Scientist: A tryptophan sits on a helix of this target, an SCP domain-containing protein from Haemonchus placei, with a sheet beside it and an acidic helix beyond. What does an antibody Fv need to fit there?

The target sequence is MYTNDLVWSDEWAKKALDWAKSPEYSENVDPDLVVAGRRLIDNASDKPVWKKILDVLEDQFDEAEAELESLPPGTVYGCSGYMGTRNTKDDYVTAVCLYEKQ

The starting Fv is VH: QVQLVQSGAEVKKPGASVKVSCKASGYTYTLVRTSWVRQAPGQGLEWMGWIKLKSTYPSYNQKLQGRVTMTTDTSTSTAYMELRSLRSDDTAVYYCARGEDFFYDFLDYWGQGTLVTVSS VL: DIVMTQSPDSLAVSLGERATINCKSSQSLVSKTGSKIYVTWYQQKPGQPPKLLIYWADVRASGVPDRFSGSGSGTDFTLTISSLQAEDVAVYYCQSSRKKIFTFGQGTKLEIK

Backbone model:
Amino acid sequence: MYTNDLVWSDEWAKKALDWAKSPEYSENVDPDLVVAGRRLIDNASDKPVWKKILDVLEDQFDEAEAELESLPPGTVYGCSGYMGTRNTKDDYVTAVCLYEKQ
Amino acid sequence: QVQLVQSGAEVKKPGASVKVSCKASGYTYTLVRTSWVRQAPGQGLEWMGWIKLKSTYPSYNQKLQGRVTMTTDTSTSTAYMELRSLRSDDTAVYYCARGEDFFYDFLDYWGQGTLVTVSS
Amino acid sequence: DIVMTQSPDSLAVSLGERATINCKSSQSLVSKTGSKIYVTWYQQKPGQPPKLLIYWADVRASGVPDRFSGSGSGTDFTLTISSLQAEDVAVYYCQSSRKKIFTFGQGTKLEIK
């Protein structure tokens, strides 16, 4: 199992939320690594929103395993998820983790 | 709308290098990653690698080991791909392409392509 | 690395008929949780860059006609054109994005019979 001494940062978690809410925010943030994904909402699924967000993250961590294993100890990070529900055609669950080397 | 505009065609001799540029412009500019894909005449697509616009840590296709360098210039919103030690089988159209920030699994914006011809 | 193998290499189909293009991967392209499939289809007409058609195996990209559909599971994937139109003459590529490495199939040339 891969393990790092990664350090949670509320500041980076807020940046991750801002990114998840607005694609334009990505122009104002320069993290060393982005692990992010989005998935269309399946209206027939009874899976709770938090589990849908975790599924996105789990899949993206699996996909970024090599990049994550290369992060030095002490790297700060923050993660957030967001569900857009105002337009049923474009409803998404989005998850973003941002990493910044020290 | 996002536009990717590439530099013009190049003719090179074996052993030389080529550097292709890809300038992004548009109403919403959110280049998270720029991929480079090449296509030899009459052949399929070959992914060369990607680089994040504001990052110095590119990821390359291992088959091009030691010969490719990808860089960015954030002040001009331009990505570059340099291929060194050119061989005749590097003759191809070279494309830059972009995926969504959250959906980098696919390339939904493509440049027009740059023909690089390597001949004696 | 994941190998993507398309079949057939070329295909001739009469206007209005169904065209079917297959793609097989050397490893499963289903995500760890099963919620996503790392398969993309592109169309490339002569002298043009590739155009996105289908992503995540079966999601049609914006502006792509309803006659294009994708399907598949595990290692076997299909692009279907339900009623072939003249403008659909192109080379079609499948692509894996598994582990953030893009691998293309060799392409399938589609022609009017």

Colleague: All structures and effects here come from prediction, and real binding may differ. Numbering is sequential along each chain. Antibody residues carry VH or VL, and the others belong to the target. The tryptophan is Trp19, and the acidic helix includes Asp59, Asp62 and Glu63.

Scientist: What happens with VL S31K and VL W56Y together?

Colleague: Computed binding goes down sharply. In the parent sequence, VL Ser31 in CDR-L1 hydrogen-bonds to Asp59, and VL Trp56 in CDR-L2 lies against Arg38 and Arg39. The variant has no reliable pose. Lysine may be too long to replace the serine despite its suitable charge, and tyrosine offers less surface than tryptophan, but their effects cannot be separated.

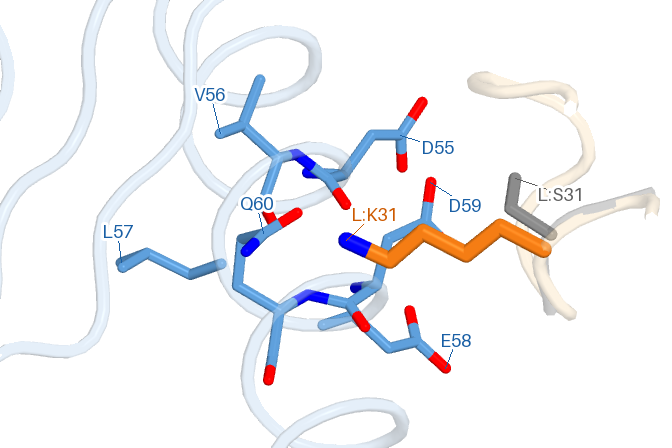
VL S31K near target Asp55 through Gln60, with the variant laid onto the parent's pose, the old side chain gray, the new one orange and the target blue. These views use one predicted model apiece and draw its polar contacts as dashes; the text follows the consensus of the predictions, so the two can differ.

Scientist: And VH D101E with VL S31T?

Colleague: That pair is strongly disfavored by the calculation. VH Asp101 in CDR-H3 originally rests on Trp19, while VL Ser31 bonds to Asp59. Each mutation keeps the functional group and adds just one carbon, yet the variant cannot be placed with confidence. Space may be tight at either position.

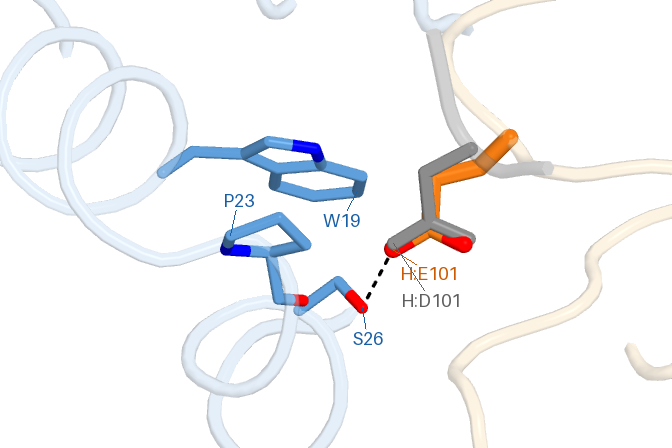
VH D101E with target Trp19, Pro23 and Ser26.

Scientist: What about VL K32V alone?

Colleague: Predicted binding is essentially unchanged. Like the lysine, this CDR-L1 valine lies against Glu58 and Asp62 and hydrogen-bonds to Asp59 through its backbone. It also packs against Asp59, while VL Trp56 loses Arg38. The positive charge seems dispensable, since the bond comes from the main chain. The parent sequence stays.

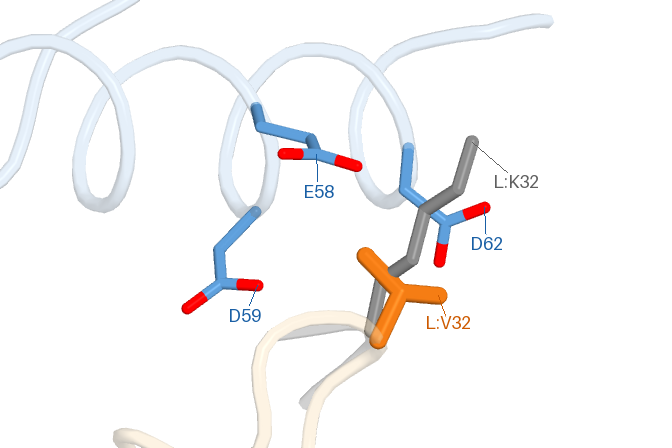
VL K32V with target Glu58, Asp59 and Asp62.

Scientist: How does VL S35L fare, in the same loop?

Colleague: It comes out about level in the prediction and is not kept. The serine hydrogen-bonds to Arg39 and Asp59. Leucine cannot, but it stays against Arg39 and reaches Asp55, so the extra packing may offset the lost bonds.

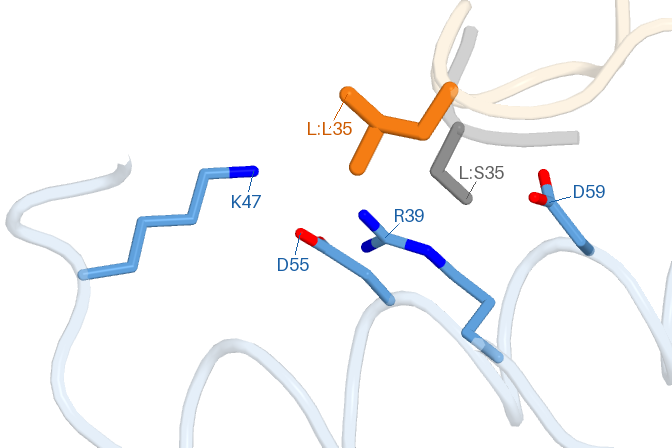
VL S35L with target Arg39, Lys47, Asp55 and Asp59.

Scientist: What does VL Y38K do?

Colleague: It is expected to hurt. The CDR-L1 tyrosine rests against Glu63, and with lysine the pose becomes uncertain. A positive charge looks natural beside a glutamate, but the rigid ring may provide support that a flexible chain cannot.

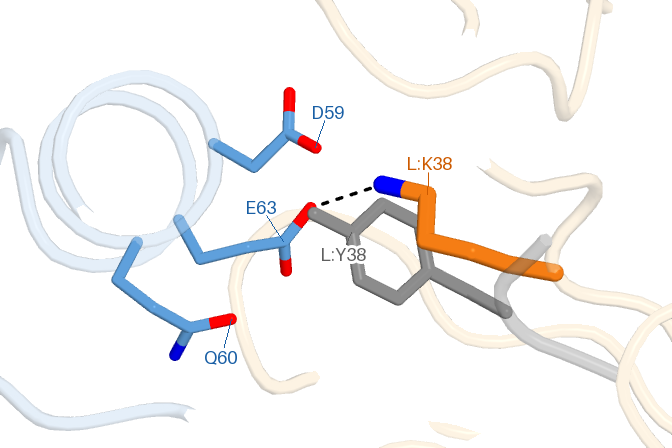
VL Y38K with target Asp59, Gln60 and Glu63.

Scientist: And VH Y29K combined with VH K54Q?

Colleague: Predicted binding is reduced. VH Tyr29 in CDR-H1 only grazes Glu27, and its lysine replacement merely brushes Pro23, Glu24 and Ser26. In CDR-H2, VH Lys54 lies against Asp30, which glutamine hardly reaches. Losing the charge beside that aspartate is a plausible cost, though losing the ring could matter too.

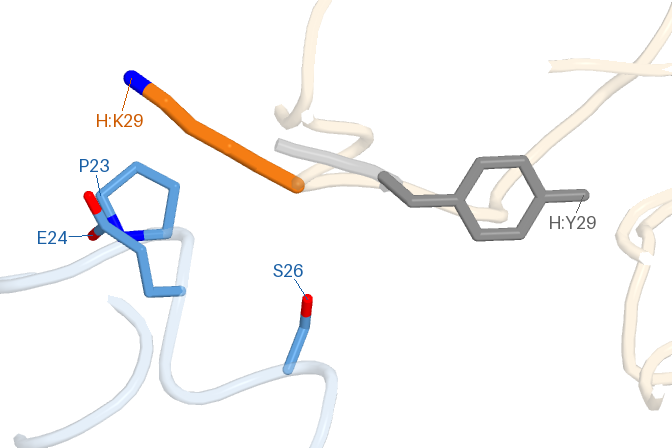
VH Y29K near target Pro23, Glu24 and Ser26, with the parent laid onto the variant's pose.

Scientist: Suppose VH Y29K is paired with VL K32S instead?

Colleague: The variant comes out far behind in the prediction. It has no dependable pose to compare with the tyrosine's light touch on Glu27 or the lysine's packing on Glu58 and Asp62. Both variants with VH Y29K fall behind, which casts suspicion on it. Still, serine at VL 32 may lack packing that lysine and valine supply.

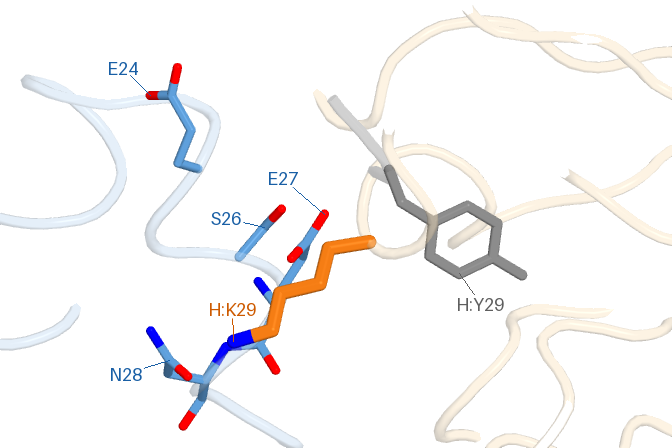
VH Y29K near target Glu24, Ser26, Glu27 and Asn28, with the variant laid onto the parent's pose.

Scientist: What about VH L31Y with VH F103Y?

Colleague: Computed binding goes up, and this becomes the parent sequence. VH Leu31 in CDR-H1 has no consistent contact, whereas tyrosine packs against Trp19, Pro31 and Val34 and hydrogen-bonds to Asp30 and the Pro31 backbone. In CDR-H3, VH Phe103 rests on Arg38. Tyrosine there also covers Ala36, Gly37, Thr94 and Val96 on the sheet and bonds to the Trp19 backbone.

VH Phe102 gives up Ala36 and VL Trp56 loses Arg38. A ring tipped with a hydroxyl seems to suit these largely nonpolar surfaces with polar edges, though the gain belongs to the pair.

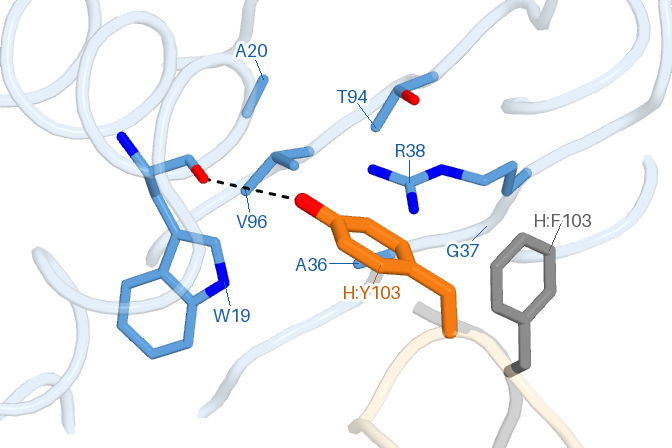
VH F103Y with target Trp19, Ala20, Ala36, Gly37, Arg38, Thr94 and Val96.

Scientist: From that parent, what do VH Y29L and VL V59L do?

Colleague: Together they are expected to hurt. VH Tyr29 now packs against Pro23, and leucine there has no lasting contact. VL Val59 in CDR-L2 rests on Leu40, which the longer leucine only skims. The pose shifts, and despite some new packing, VH Thr30, VH Tyr31 and VH Tyr103 lose hydrogen bonds to Glu27, Pro31 and Trp19, respectively. Either mutation might be unseating the loops.

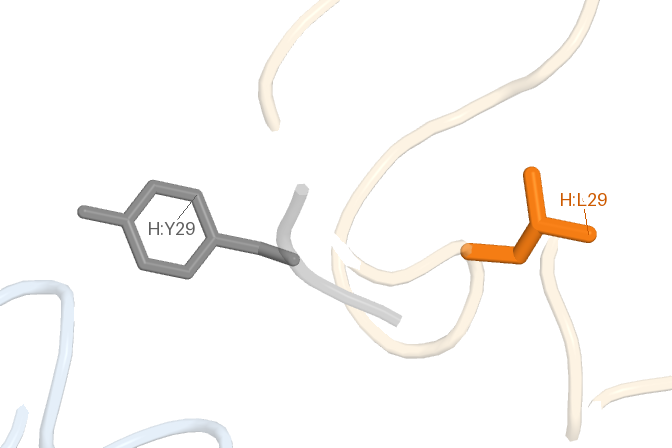
VH Y29L, with the parent laid onto the variant's pose and no target residue near enough to draw.

Scientist: And VH F102L with VL K99Y?

Colleague: The calculation disfavors them. In CDR-H3, leucine keeps the phenylalanine's contact with Trp19 but trades Pro23 and Ser26 for Ala36. In CDR-L3, VL Lys99 forms a salt bridge with Asp62 and hydrogen bonds with Asp62 and Glu63, and tyrosine keeps none of this. VL Arg98 also loses its salt bridge to Glu63, although VL Tyr38 gains a hydrogen bond there. Weaker charge pairing is the likelier cause, but it is not isolated.

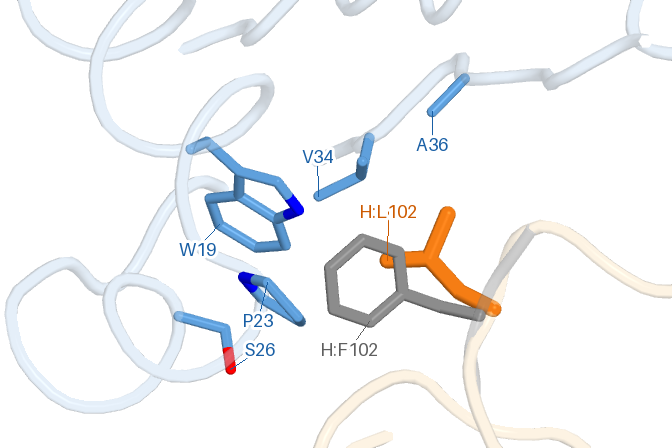
VH F102L with target Trp19, Pro23, Ser26, Val34 and Ala36.

Scientist: What happens with VH Y31N and VH Y103W?

Colleague: Computed binding goes down. Asparagine still touches Trp19 and bonds to the Ser26 backbone, but gives up Asp30, Pro31 and Val34. Tryptophan retains only Arg38, and VH Phe102 takes over Ala36, Thr94 and Val96. VH Thr30 also loses its bond to Glu27. Asparagine may be too short and tryptophan too bulky to sit as the tyrosines do.

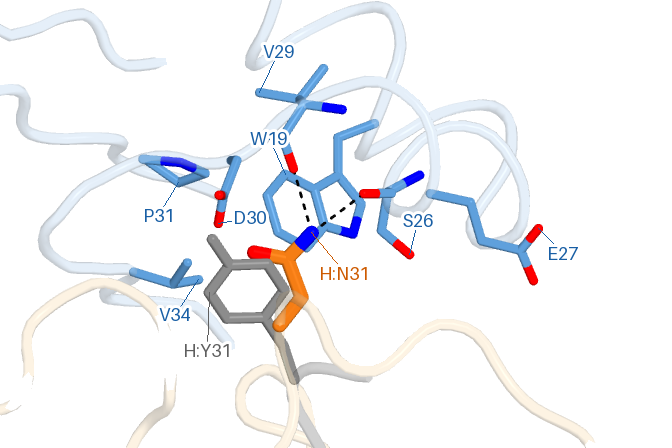
VH Y31N with target Trp19, Ser26, Glu27, Val29, Asp30, Pro31 and Val34.

Scientist: How does VH D101E fare by itself?

Colleague: It comes out behind in the prediction. In this parent the aspartate just brushes Arg38, whereas glutamate packs against Pro23. VH Phe102 moves from Pro23 toward Ala36 and Arg38, and VH Tyr31 and VH Tyr103 lose their bonds to the target backbone. The longer chain seems to displace its neighbors, which may also have contributed to the earlier drop alongside VL S31T.

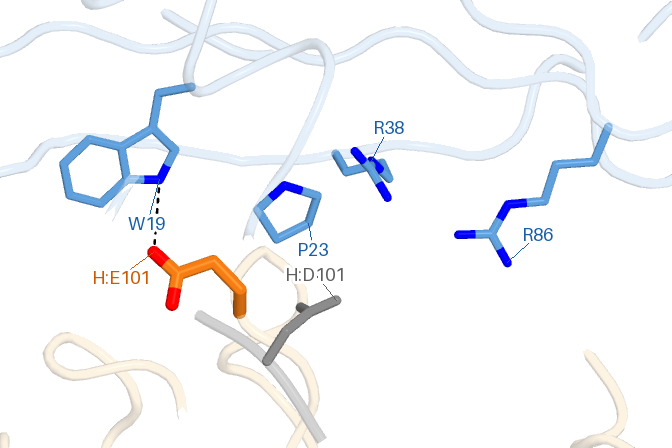
VH D101E with target Trp19, Pro23, Arg38 and Arg86.

Scientist: What about VL K36Q?

Colleague: Predicted binding is improved, and the mutation is carried forward. This CDR-L1 lysine now only grazes Arg38, Asp59 and Gln60, and glutamine is similarly loose against Arg38, Arg39 and Asp59. Elsewhere, VH Tyr57 gains packing on Glu67 and VL Lys100 bonds to Gln60, while VH Tyr103 loses its bond to Trp19. The local contacts explain little, but removing a positive charge near the arginines may ease repulsion.

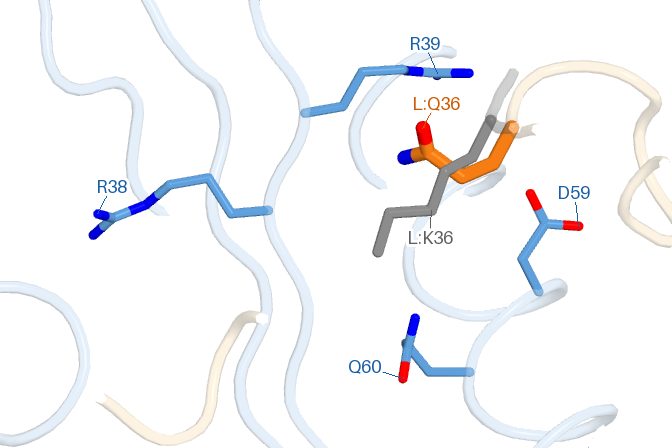
VL K36Q with target Arg38, Arg39, Asp59 and Gln60.

Scientist: And VH T28V?

Colleague: Computed binding holds about steady, so the parent sequence stays. Threonine and valine have similar shapes, and either one scarcely reaches Glu27 from this edge of CDR-H1. The hydroxyl appears to contribute little.

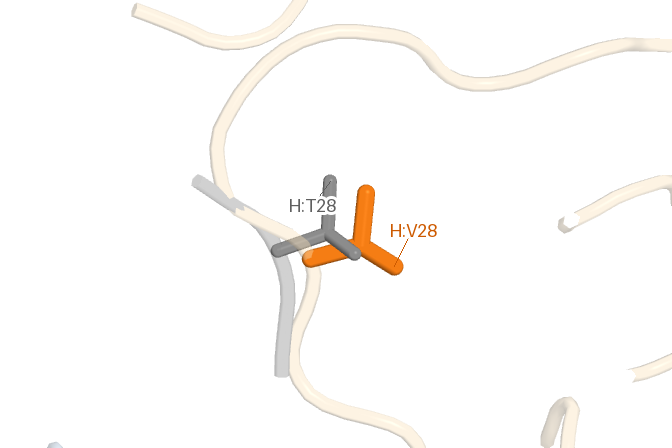
VH T28V, with no target residue near enough to draw.

Scientist: What does VH F102V do?

Colleague: It is expected to help, and it joins the parent sequence. The phenylalanine lies against Trp19, Pro23 and Ser26, whereas valine settles on Val34 and Ala36 in the sheet. A compact, branched side chain may fit better beside VH Tyr31 and VH Tyr103. Leucine also moved toward Ala36, but its own effect is obscured by VL K99Y.

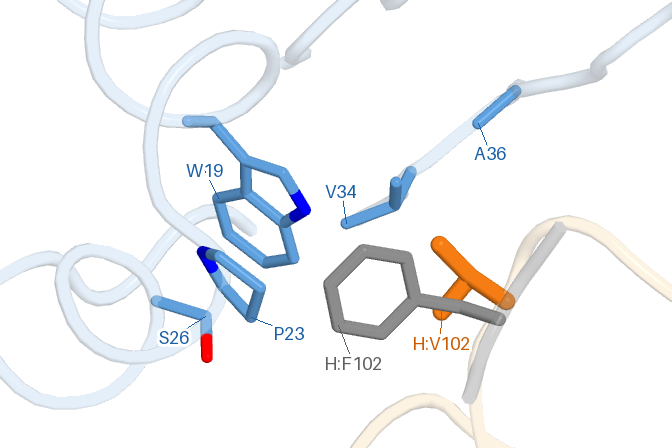
VH F102V with target Trp19, Pro23, Ser26, Val34 and Ala36.

Scientist: And VH Y31I?

Colleague: Predicted binding is reduced. Isoleucine keeps Trp19 but loses the packing on Pro31 and Val34 and the hydrogen bonds to Asp30 and Pro31. VH Val102 also leaves Ala36, and added packing by VH Lys54 and VL Lys99 does not compensate. This single mutation supports a role for the tyrosine itself, probably through a reach and hydroxyl that neither leucine, asparagine nor isoleucine matches.

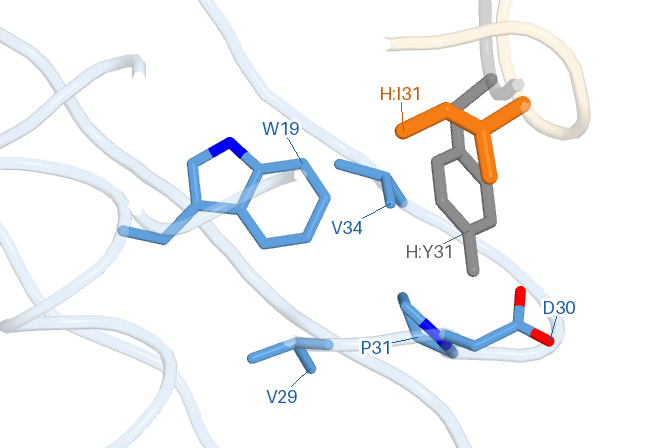
VH Y31I with target Trp19, Val29, Asp30, Pro31 and Val34.

Scientist: Which design is best overall?

Colleague: The one carrying VH L31Y, VH F102V, VH F103Y and VL K36Q. It comes out far ahead of the start in the prediction, with a confidently modelled interface.

Its sequence is VH: QVQLVQSGAEVKKPGASVKVSCKASGYTYTYVRTSWVRQAPGQGLEWMGWIKLKSTYPSYNQKLQGRVTMTTDTSTSTAYMELRSLRSDDTAVYYCARGEDVYYDFLDYWGQGTLVTVSS VL: DIVMTQSPDSLAVSLGERATINCKSSQSLVSKTGSQIYVTWYQQKPGQPPKLLIYWADVRASGVPDRFSGSGSGTDFTLTISSLQAEDVAVYYCQSSRKKIFTFGQGTKLEIK

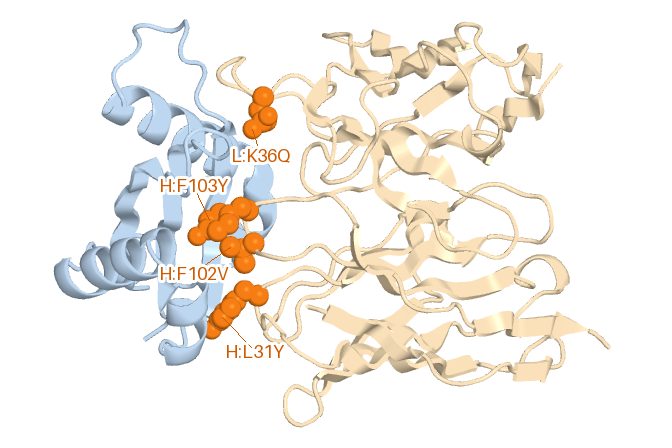
The final complex, with the target pale blue, the binder pale orange and the side chains that differ from the start as orange spheres.

Scientist: So what does this target want from a binder?

Colleague: Around Trp19 and the sheet, the predictions favor tyrosine at VH 31, small nonpolar valine at VH 102, and tyrosine at VH 103 across Ala36, Arg38, Thr94 and Val96. Beside Arg38 they favor a neutral glutamine at VL 36, which bonds to that residue's backbone in the final model.

The acidic residues take positive or hydrogen-bonding partners. VL Arg98 and VL Lys99 pair with Asp62, Glu63 and Glu65, VH Arg33 and VH Lys52 with Glu67, and VH Lys54 with Asp30, while VL Ser31 and VL Thr33 bond to Asp59.

VH 28, VL 32 and VL 35 tolerate some nonpolar replacements. The calculations argue against lengthening VH Asp101, replacing VH Tyr31, or trading VL Tyr38 for lysine just because an acid is nearby. On the weaker evidence of paired mutations, they also favor keeping VH Tyr29, VL Ser31 and VL Lys99.